The surface this nanobody covers is mostly exposed β-strand, with a little neighbouring loop. It is rich in arginine and histidine, broken up by a few acidic residues and some small polar and greasy ones. It belongs to a DUF6406 domain-containing protein from Actinomadura, and "DUF" marks a domain family whose function is unknown. Every structure and every binding outcome described here comes from a computer model; nothing was measured at the bench.

Target sequence: MAVHNVVLQRNMQRQTEYARFMAPHARDTGDPRGPEVTLVTVVNGDENRHVLHRGDRFSVGEETWQVDRAELIGDTDWAVYLNRVA

Starting nanobody sequence: QVQLVESGGGLVQAGGSLRLSCAASGRTFSIKTMAWFRQAPGKEREFVAAVTWEGNTYYADSVKGRFTISRDNAKNTVFLQMNSLKPEDTAVYYCAATSFLTSSFREDLYDYWGQGTQVTVSS

Structure prediction before any mutation:
Amino acid sequence: MAVHNVVLQRNMQRQTEYARFMAPHARDTGDPRGPEVTLVTVVNGDENRHVLHRGDRFSVGEETWQVDRAELIGDTDWAVYLNRVA
Amino acid sequence: QVQLVESGGGLVQAGGSLRLSCAASGRTFSIKTMAWFRQAPGKEREFVAAVTWEGNTYYADSVKGRFTISRDNAKNTVFLQMNSLKPEDTAVYYCAATSFLTSSFREDLYDYWGQGTQVTVSS
């Protein structure tokens, strides 16, 4: 079953058939789009680091994904919601 | 290690167009995002647009629909097509580059900067 939605909390990783996803950092930087998210994606051993905000699209191999939202939880934790759009 | 050189600035009347170029040279293999920032007199420098190596683009709200960023990866060159120019677009435009795939407006993510090129839009 193809994965179209991923939720990443602090210290979590999610592995799909094609990729591994992590959100090692999220923080409020004052950006009107909401928290800044650092994502790490690994496809075929190739690691890429992304710094994104809500609504941003990014590539994971041949797939296109989007940051749906990021939520800061207390002072130390977060949840980042990603969805595949293509 | 990376040099960025902007060109294409100048004087243009409101409603006109300009195309800026930025060529990267040196150790360019680590560059993942190239961006344009601008600084008007008396104002802080602000984000304009960015394009990643993979082709994802990001724009400041003030330029969406009027400006288009593009990249020629073979030439390590980024372009900014600026249409429907307004007097408030008058600024020095700076090319910047980073090793992150990013939409961030934060200047401190960008490691390399060009010298800037002046764009003046007369009313």
């Amino acid at each position: 079953m193809a994965v179209h939605n991923v939720v990443l909390q602090r210290n979590m990783q999610r592995q799909t058939e094609y990729a591994r996803f992590m959100a090692p950092h999220a923080r409020d930087t004052g950006d009107p789009r909401g928290p800044e998210v650092t994502l790490v994606t690994v496809v075929n051993g190739d690691e890429n680091r992304h710094v994104l905000h809500r609504g941003d699209r990014f590539s994971v191999g041949e797939e296109t994904w989007q940051v749906d939202r990021a939520e800061l939880i207390g002072d130390t934790d977060w949840a980042v919601y990603l969805n595949r759009v293509a | 290690q990376v040099q960025l050189v902007e060109s294409g600035g100048g004087l243009v009347q409101a409603g006109g167009s300009l195309r800026l170029s930025c060529a990267a040279s040196g150790r360019t293999f680590s560059i993942k995002t190239m961006a344009w920032f601008r600084q008007a007199p008396g104002k802080e420098r602000e984000f304009v647009a960015a394009v990643t190596w993979e082709g994802n683009t990001y724009y400041a709200d003030s330029v969406k629909g009027r400006f288009t960023i593009s990249r020629d990866n073979a030439k390590n060159t980024v372009f900014l097509q600026m249409n429907s120019l307004k007097p408030e677009d008058t600024a020095v435009y700076y090319c910047a580059a980073t090793s992150f795939l990013t939409s961030s407006f934060r200047e401190d993510l960008y490691d390399y900067w060009g010298q800037g090129t002046q764009v003046t839009v007369s009313s």

Residues are numbered sequentially along each chain as shown, not by an antibody numbering scheme.

In the starting model, the binder's CDR3 does most of the work. L101 and S103 pair backbone to backbone with the target's R49 and V51, much as a neighbouring strand would. F100 lies against R49 and V51, T102 sits on V51, S104 hydrogen-bonds to E36, F105 rests on R33, and R106 forms a salt bridge with E36. CDR2 adds a second, smaller patch, where E54, N56 and Y58 meet the target around D56, R57 and S59. This starting design is the first parent.

## Trial 1: Y58W

Y58W is predicted to render the binder neither more nor less potent at binding the target, so the parent stays as it is. Position 58 is in CDR2, at the edge of the interface. In the parent, Y58 packs against the target's D56, and its side chain hydrogen-bonds to the backbone of R57. W58 keeps the packing on D56 but loses the bond to R57, while the binder's S103 picks up a hydrogen bond to H53. One contact goes and another arrives, which may be why the two come out level. Both side chains are large and aromatic.

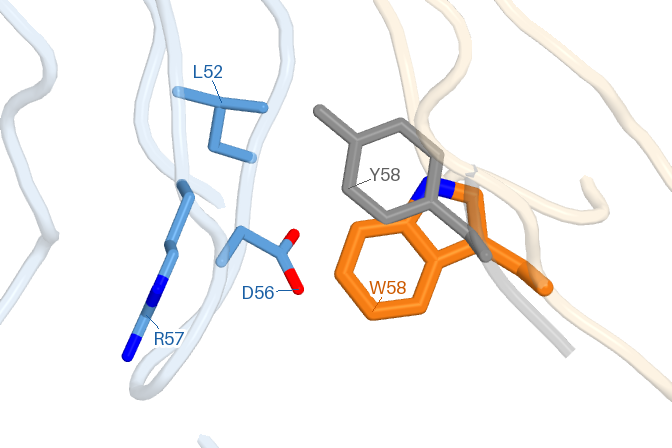
Y58W beside the target's L52, D56 and R57, with the old side chain in gray, the new one in orange and the target's residues in blue. Dashes in these pictures mark polar contacts in a single prediction; the text goes by what most predictions agree on, which may be fewer bonds.

## Trial 2: L101D

If L101D goes ahead, the parent is predicted to remain the better binder of the target, by a plain margin. The substitution is not kept. L101 sits in the middle of CDR3. Its side chain packs on the target's N48 and H50, while its backbone pairs with R49 and V51. With D101 the model finds no placement it can trust, so there are no new contacts to read. A likely reason is that aspartate swaps a greasy side chain for a charged one that cannot pack on N48 and H50 in the same way.

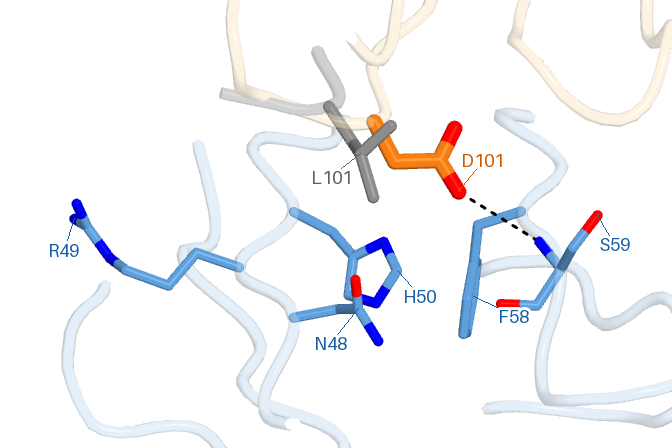
L101D near the target's N48, R49, H50, F58 and S59.

## Trial 3: F100I

The F100I variant is thought to leave this binder far better able to bind the target, and it becomes the new parent. Position 100 is next door in CDR3, where F100 packs on the target's R49 and V51. I100 still covers both and reaches H50 as well. The surroundings shift too: the binder's K32 gains a hydrogen bond to N48, N56 gains one to the backbone of R57, and S103 gains one to H53, while Y58 loses its bond to R57's backbone. Isoleucine is smaller than phenylalanine but still greasy, so it probably suits this spot by keeping the packing while letting nearby residues settle closer.

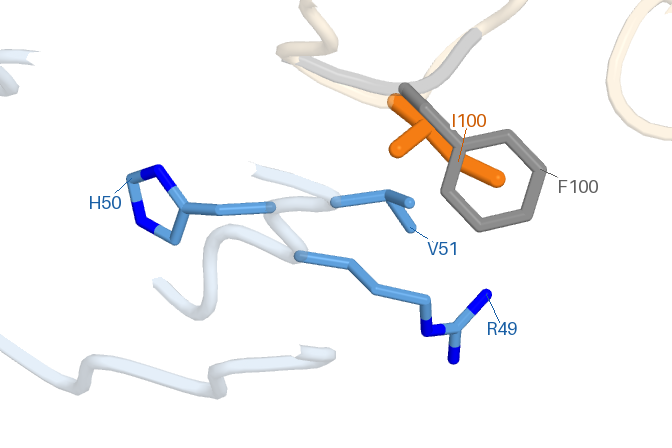
F100I against the target's R49, H50 and V51.

## Trial 4: E54D

E54D in the binder: likely a poorer binder than the parent, by a plain margin, so E54 stays. This CDR2 residue packs on the target's S59. D54 also packs there, and it is modelled with hydrogen bonds to both the side chain and the backbone of S59. On contacts alone that looks like a gain, so the contacts do not explain the result. Aspartate carries the same charge as glutamate on a shorter side chain, which leaves length as the obvious difference, though how it would matter here is unclear.

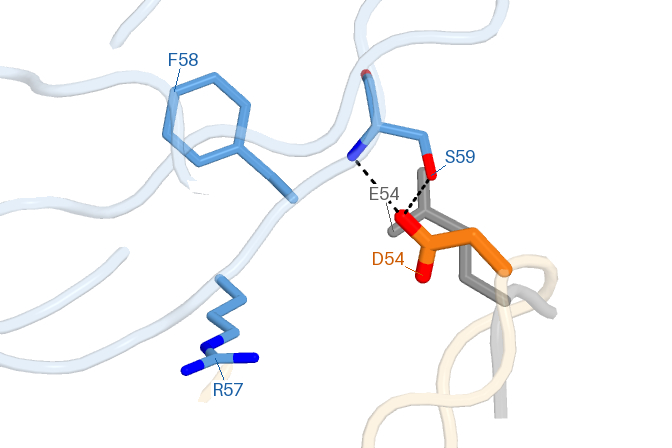
E54D facing the target's R57, F58 and S59.

## Trial 5: I100S

If I100S is introduced, the predicted verdict for binding is impairment, and a large one. The parent keeps I100. That isoleucine packs on the target's R49, H50 and V51. With S100 in its place, the model no longer settles on a dependable arrangement. Serine is small and polar, so it probably gives up most of the greasy surface that both phenylalanine and isoleucine offer at this position.

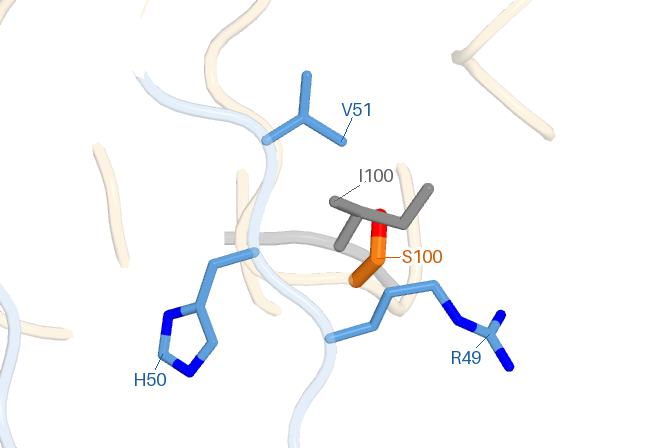
I100S laid onto the earlier design's pose, with the target's R49, H50 and V51.

## Trial 6: T102L

For the binder carrying T102L, the association with the target is predicted to be strongly disfavored relative to the parent, and T102 is retained. T102 lies in CDR3 over the target's V51. It packs on that valine, and its side chain also hydrogen-bonds to V51's backbone. The model gives no reliable pose for L102. Leucine could in principle pack on a valine, but its side chain cannot hydrogen-bond, so the loss of that bond is a plausible part of the cost.

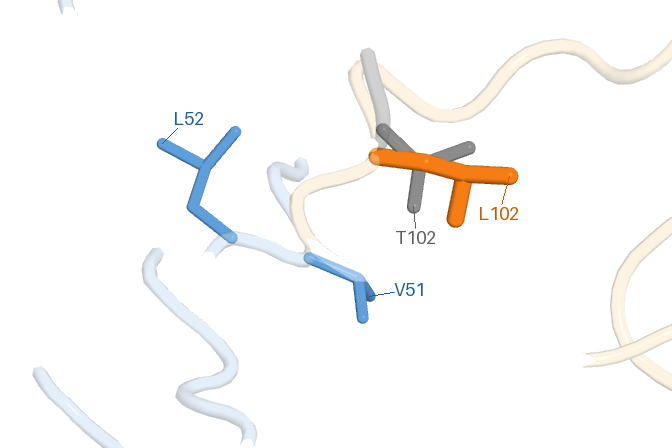
T102L laid onto the earlier design's pose, with the target's V51 and L52.

## Trial 7: F105L

F105L is predicted to render the binder less potent at binding the target, by a plain margin, so it is not carried forward. F105 sits towards the far end of the CDR3 contact and packs on the target's R33. L105 makes only slight contact with R33 and with D31. Leucine is greasy too, but it is smaller and has no aromatic ring. An aromatic face is a good partner for arginine's positive charge, and losing it probably weakens this contact.

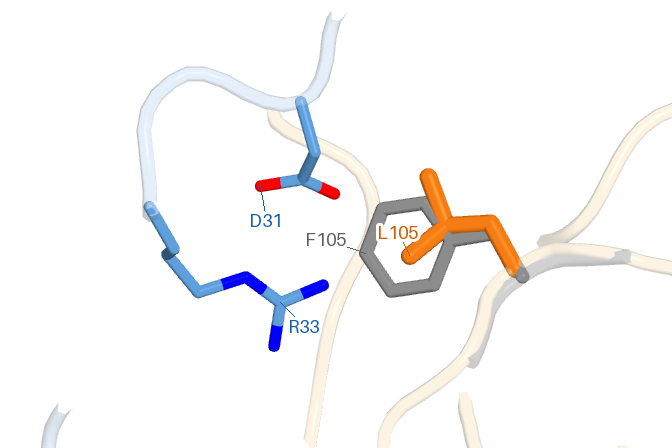
F105L next to the target's D31 and R33.

## Trial 8: T102N

If T102N goes ahead, the parent is predicted to remain the better binder of the target, and by a wide margin. T102 stays. The starting contacts are those seen before at this position: packing on the target's V51 and a side-chain hydrogen bond to that residue's backbone. N102 can hydrogen-bond, yet the model still yields no pose to rely on. Asparagine lacks threonine's methyl group, so it may be the greasy half of the contact with V51 that suffers here.

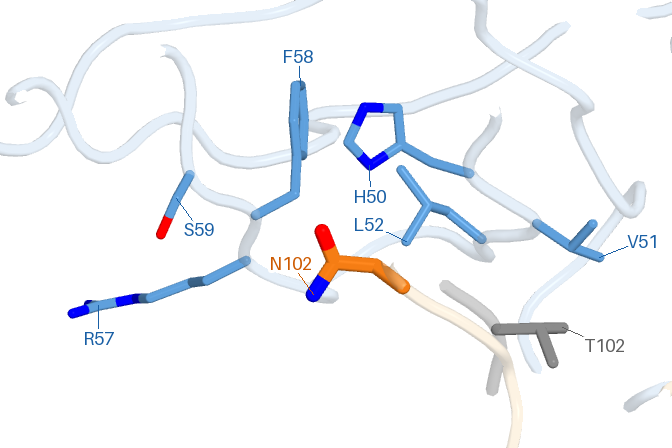
T102N near the target's H50, V51, L52, R57, F58 and S59.

## Trial 9: Y58H

The Y58H variant is thought to leave this binder far less able to bind the target, and the parent keeps Y58. In the current parent this CDR2 tyrosine makes only light contact, grazing the target's R33, L52, D56 and R57. H58 comes with no trustworthy pose, so the contacts cannot show what fails. Histidine has a ring, as tyrosine and tryptophan do, but it is smaller and more polar. Bulk at this position may therefore matter more than the short list of contacts suggests.

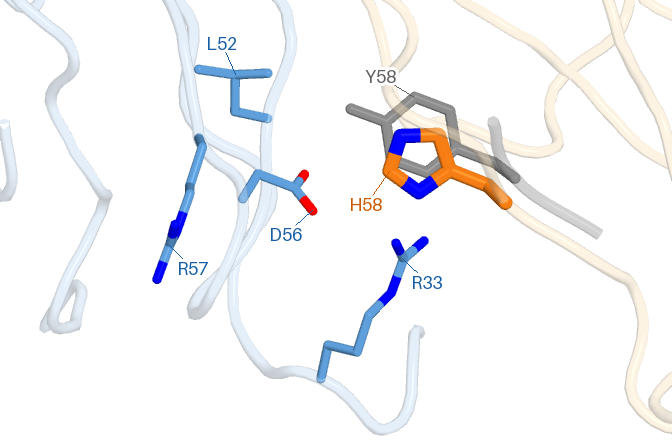
Y58H beside the target's R33, L52, D56 and R57.

## Trial 10: T102Q

T102Q in the binder: likely a much poorer binder than the parent, so T102 is kept again. The residue being replaced still packs on the target's V51 and hydrogen-bonds to its backbone. Q102 leaves the model without a settled pose. Glutamine can hydrogen-bond, but it is longer than threonine and ends in a polar group, so it is probably a poor fit for a spot that pairs a small greasy contact with a single hydrogen bond.

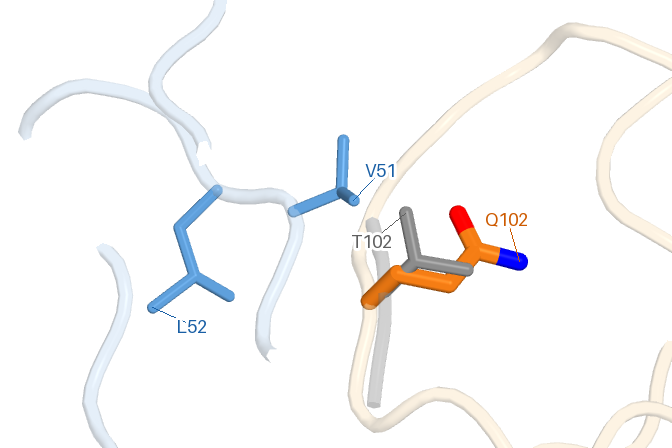
T102Q with the target's V51 and L52.

## Trial 11: L101Y

If L101Y is introduced, the predicted verdict for binding is impairment, again a large one, and L101 remains. On paper little changes at the site. Y101 packs on the target's N48 and H50 and keeps the backbone pairing with R49 and V51, just as L101 does. The differences lie around it: K32 loses its hydrogen bond to N48, I100 no longer packs on H50, and the CDR2 contacts of N56 and Y58 rearrange around R57, F58 and S59. Tyrosine is much bulkier than leucine, and that bulk may be what disturbs its neighbours.

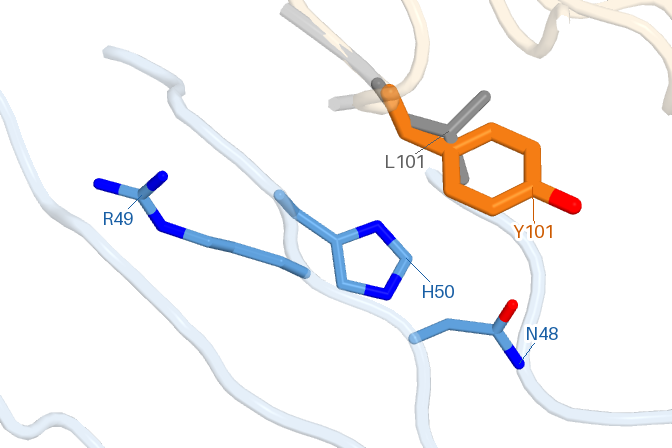
L101Y over the target's N48, R49 and H50.

## Trial 12: S104H

For the binder carrying S104H, the association with the target is predicted to be strongly disfavored relative to the parent, which is left unchanged. S104 is a small CDR3 residue that hydrogen-bonds to the target's E36. With H104 there is no dependable pose and so no contact to compare. Histidine can also hydrogen-bond, so losing that ability is not the obvious problem. Its much larger side chain is the likelier one.

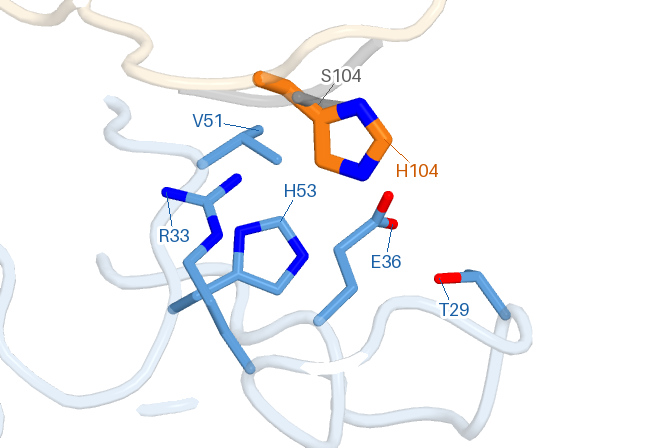
S104H near the target's T29, R33, E36, V51 and H53.

## Trial 13: F105D

F105D is predicted to render the binder far less potent at binding the target, and F105 stays. The phenylalanine's packing on the target's R33 disappears, and D105 instead sits close to D31, which carries the same negative charge. S103 also loses its backbone hydrogen bond to R33 and its bond to H53. Some contacts appear elsewhere, including R106 packing on E36, but they do not make up the difference. Repulsion between the two aspartates, on top of the lost aromatic packing, is a reasonable explanation.

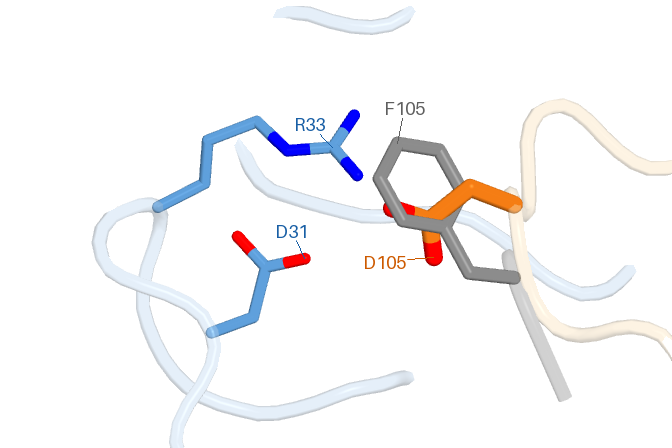
F105D facing the target's D31 and R33.

## Trial 14: L101N

If L101N goes ahead, the parent is predicted to be outperformed as a binder of the target, by a plain margin. The substitution is kept, and the parent now carries I100 and N101. N101 holds on to the backbone pairing with the target's R49 and V51. Its side chain gives up the packing on N48, but still packs on H50 and adds a hydrogen bond to it. Asparagine is polar without being charged, which probably suits a histidine neighbour while avoiding whatever cost aspartate's charge brought.

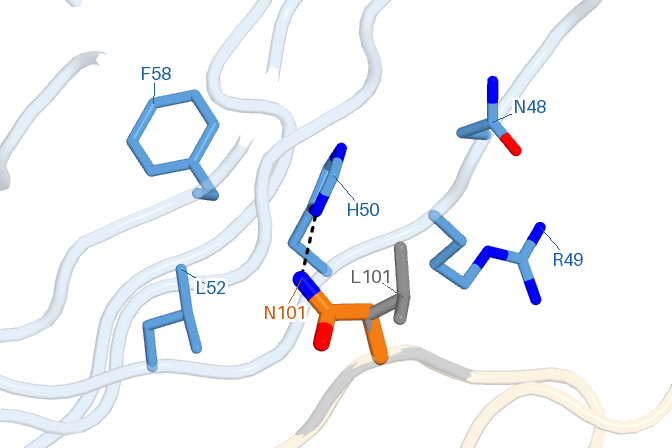
L101N among the target's N48, R49, H50, L52 and F58.

## Trial 15: S104M

The S104M variant is thought to leave this binder far less able to bind the target, so S104 remains. The serine's hydrogen bond to the target's E36 is the contact at stake. M104 gives no pose the model can stand behind. Methionine is long and greasy, so it is both bulkier than serine and a poor partner for a charged glutamate.

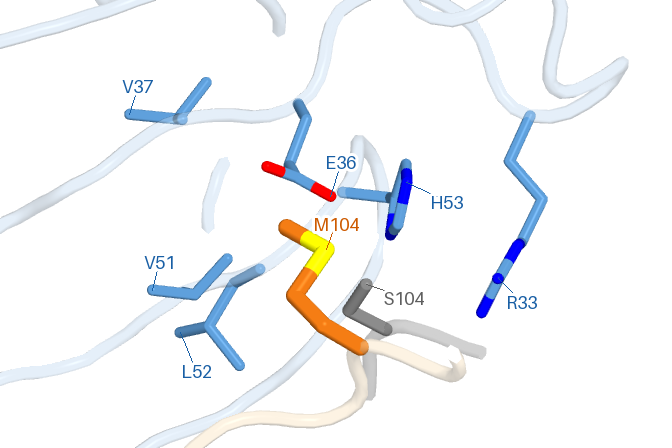
S104M laid onto the earlier design's pose, with the target's R33, E36, V37, V51, L52 and H53.

## Trial 16: S103K

S103K in the binder: likely a much poorer binder than the parent, and S103 is retained. This is one of the busiest positions in CDR3. Its backbone bonds to the target's R33 and pairs with V51, and the serine also hydrogen-bonds to H53 and D56. With K103 the model reaches no firm pose. Lysine could be drawn to D56, but it is long and positively charged, and R33 is close by, so crowding and like-charge repulsion are the probable trouble.

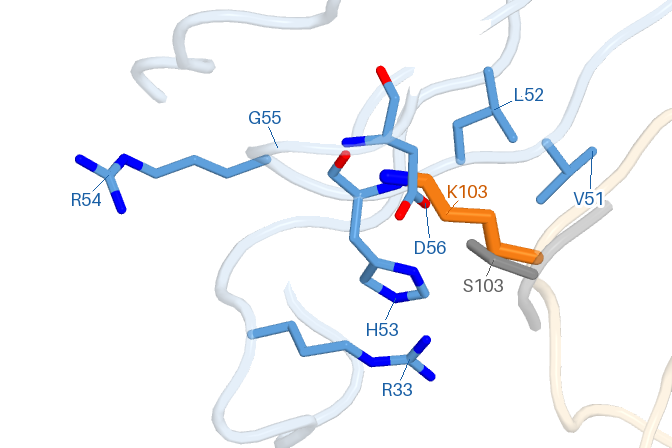
S103K laid onto the earlier design's pose, with the target's R33, V51, L52, H53, R54, G55 and D56.

## The best design

The overall best is the parent left after the last trial. It is the starting nanobody with F100I/L101N, and it is predicted to bind far better than the start.

Final nanobody sequence: QVQLVESGGGLVQAGGSLRLSCAASGRTFSIKTMAWFRQAPGKEREFVAAVTWEGNTYYADSVKGRFTISRDNAKNTVFLQMNSLKPEDTAVYYCAATSINTSSFREDLYDYWGQGTQVTVSS

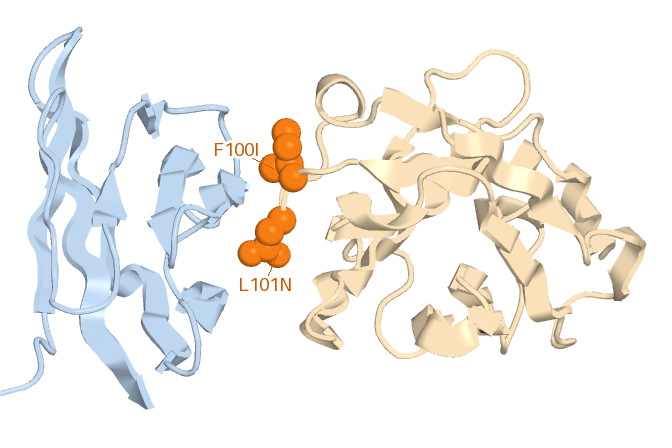
The whole final complex, with the target in pale blue, the binder in pale orange and the side chains that differ from the start shown as orange spheres.

## What this target wants from a binder

The predictions favor a CDR3 that lies along the target's strand from N48 to V51, pairing with the backbones of R49 and V51. Position 100 wants a medium-sized greasy side chain: isoleucine does much better than phenylalanine, and serine fails. Position 101, beside H50, favors a modest, uncharged polar residue. Asparagine beats leucine, tyrosine falls well short, and aspartate also lost, though it was tried while F100 was still in place.

Positions 102 to 104 look the least forgiving. Threonine at 102 offers both a greasy contact and a hydrogen bond to V51, and leucine, asparagine and glutamine all fail to replace it. Serine at 103 and 104 is best left small, since lysine at 103 and histidine or methionine at 104 all cost a great deal. Position 105 wants an aromatic ring over R33. Leucine is a weaker substitute, and an acidic residue near D31 is worse still.

In CDR2, position 58 seems to want a large aromatic side chain, with tyrosine and tryptophan about level and histidine far behind. Glutamate at 54 is preferred to aspartate, for reasons the contacts do not reveal. R106 and its salt bridge with E36 were never varied, so their importance is an assumption. The broader lesson is to be wary of contact lists: E54D and L101Y both look sound on paper, and both are predicted to bind less well.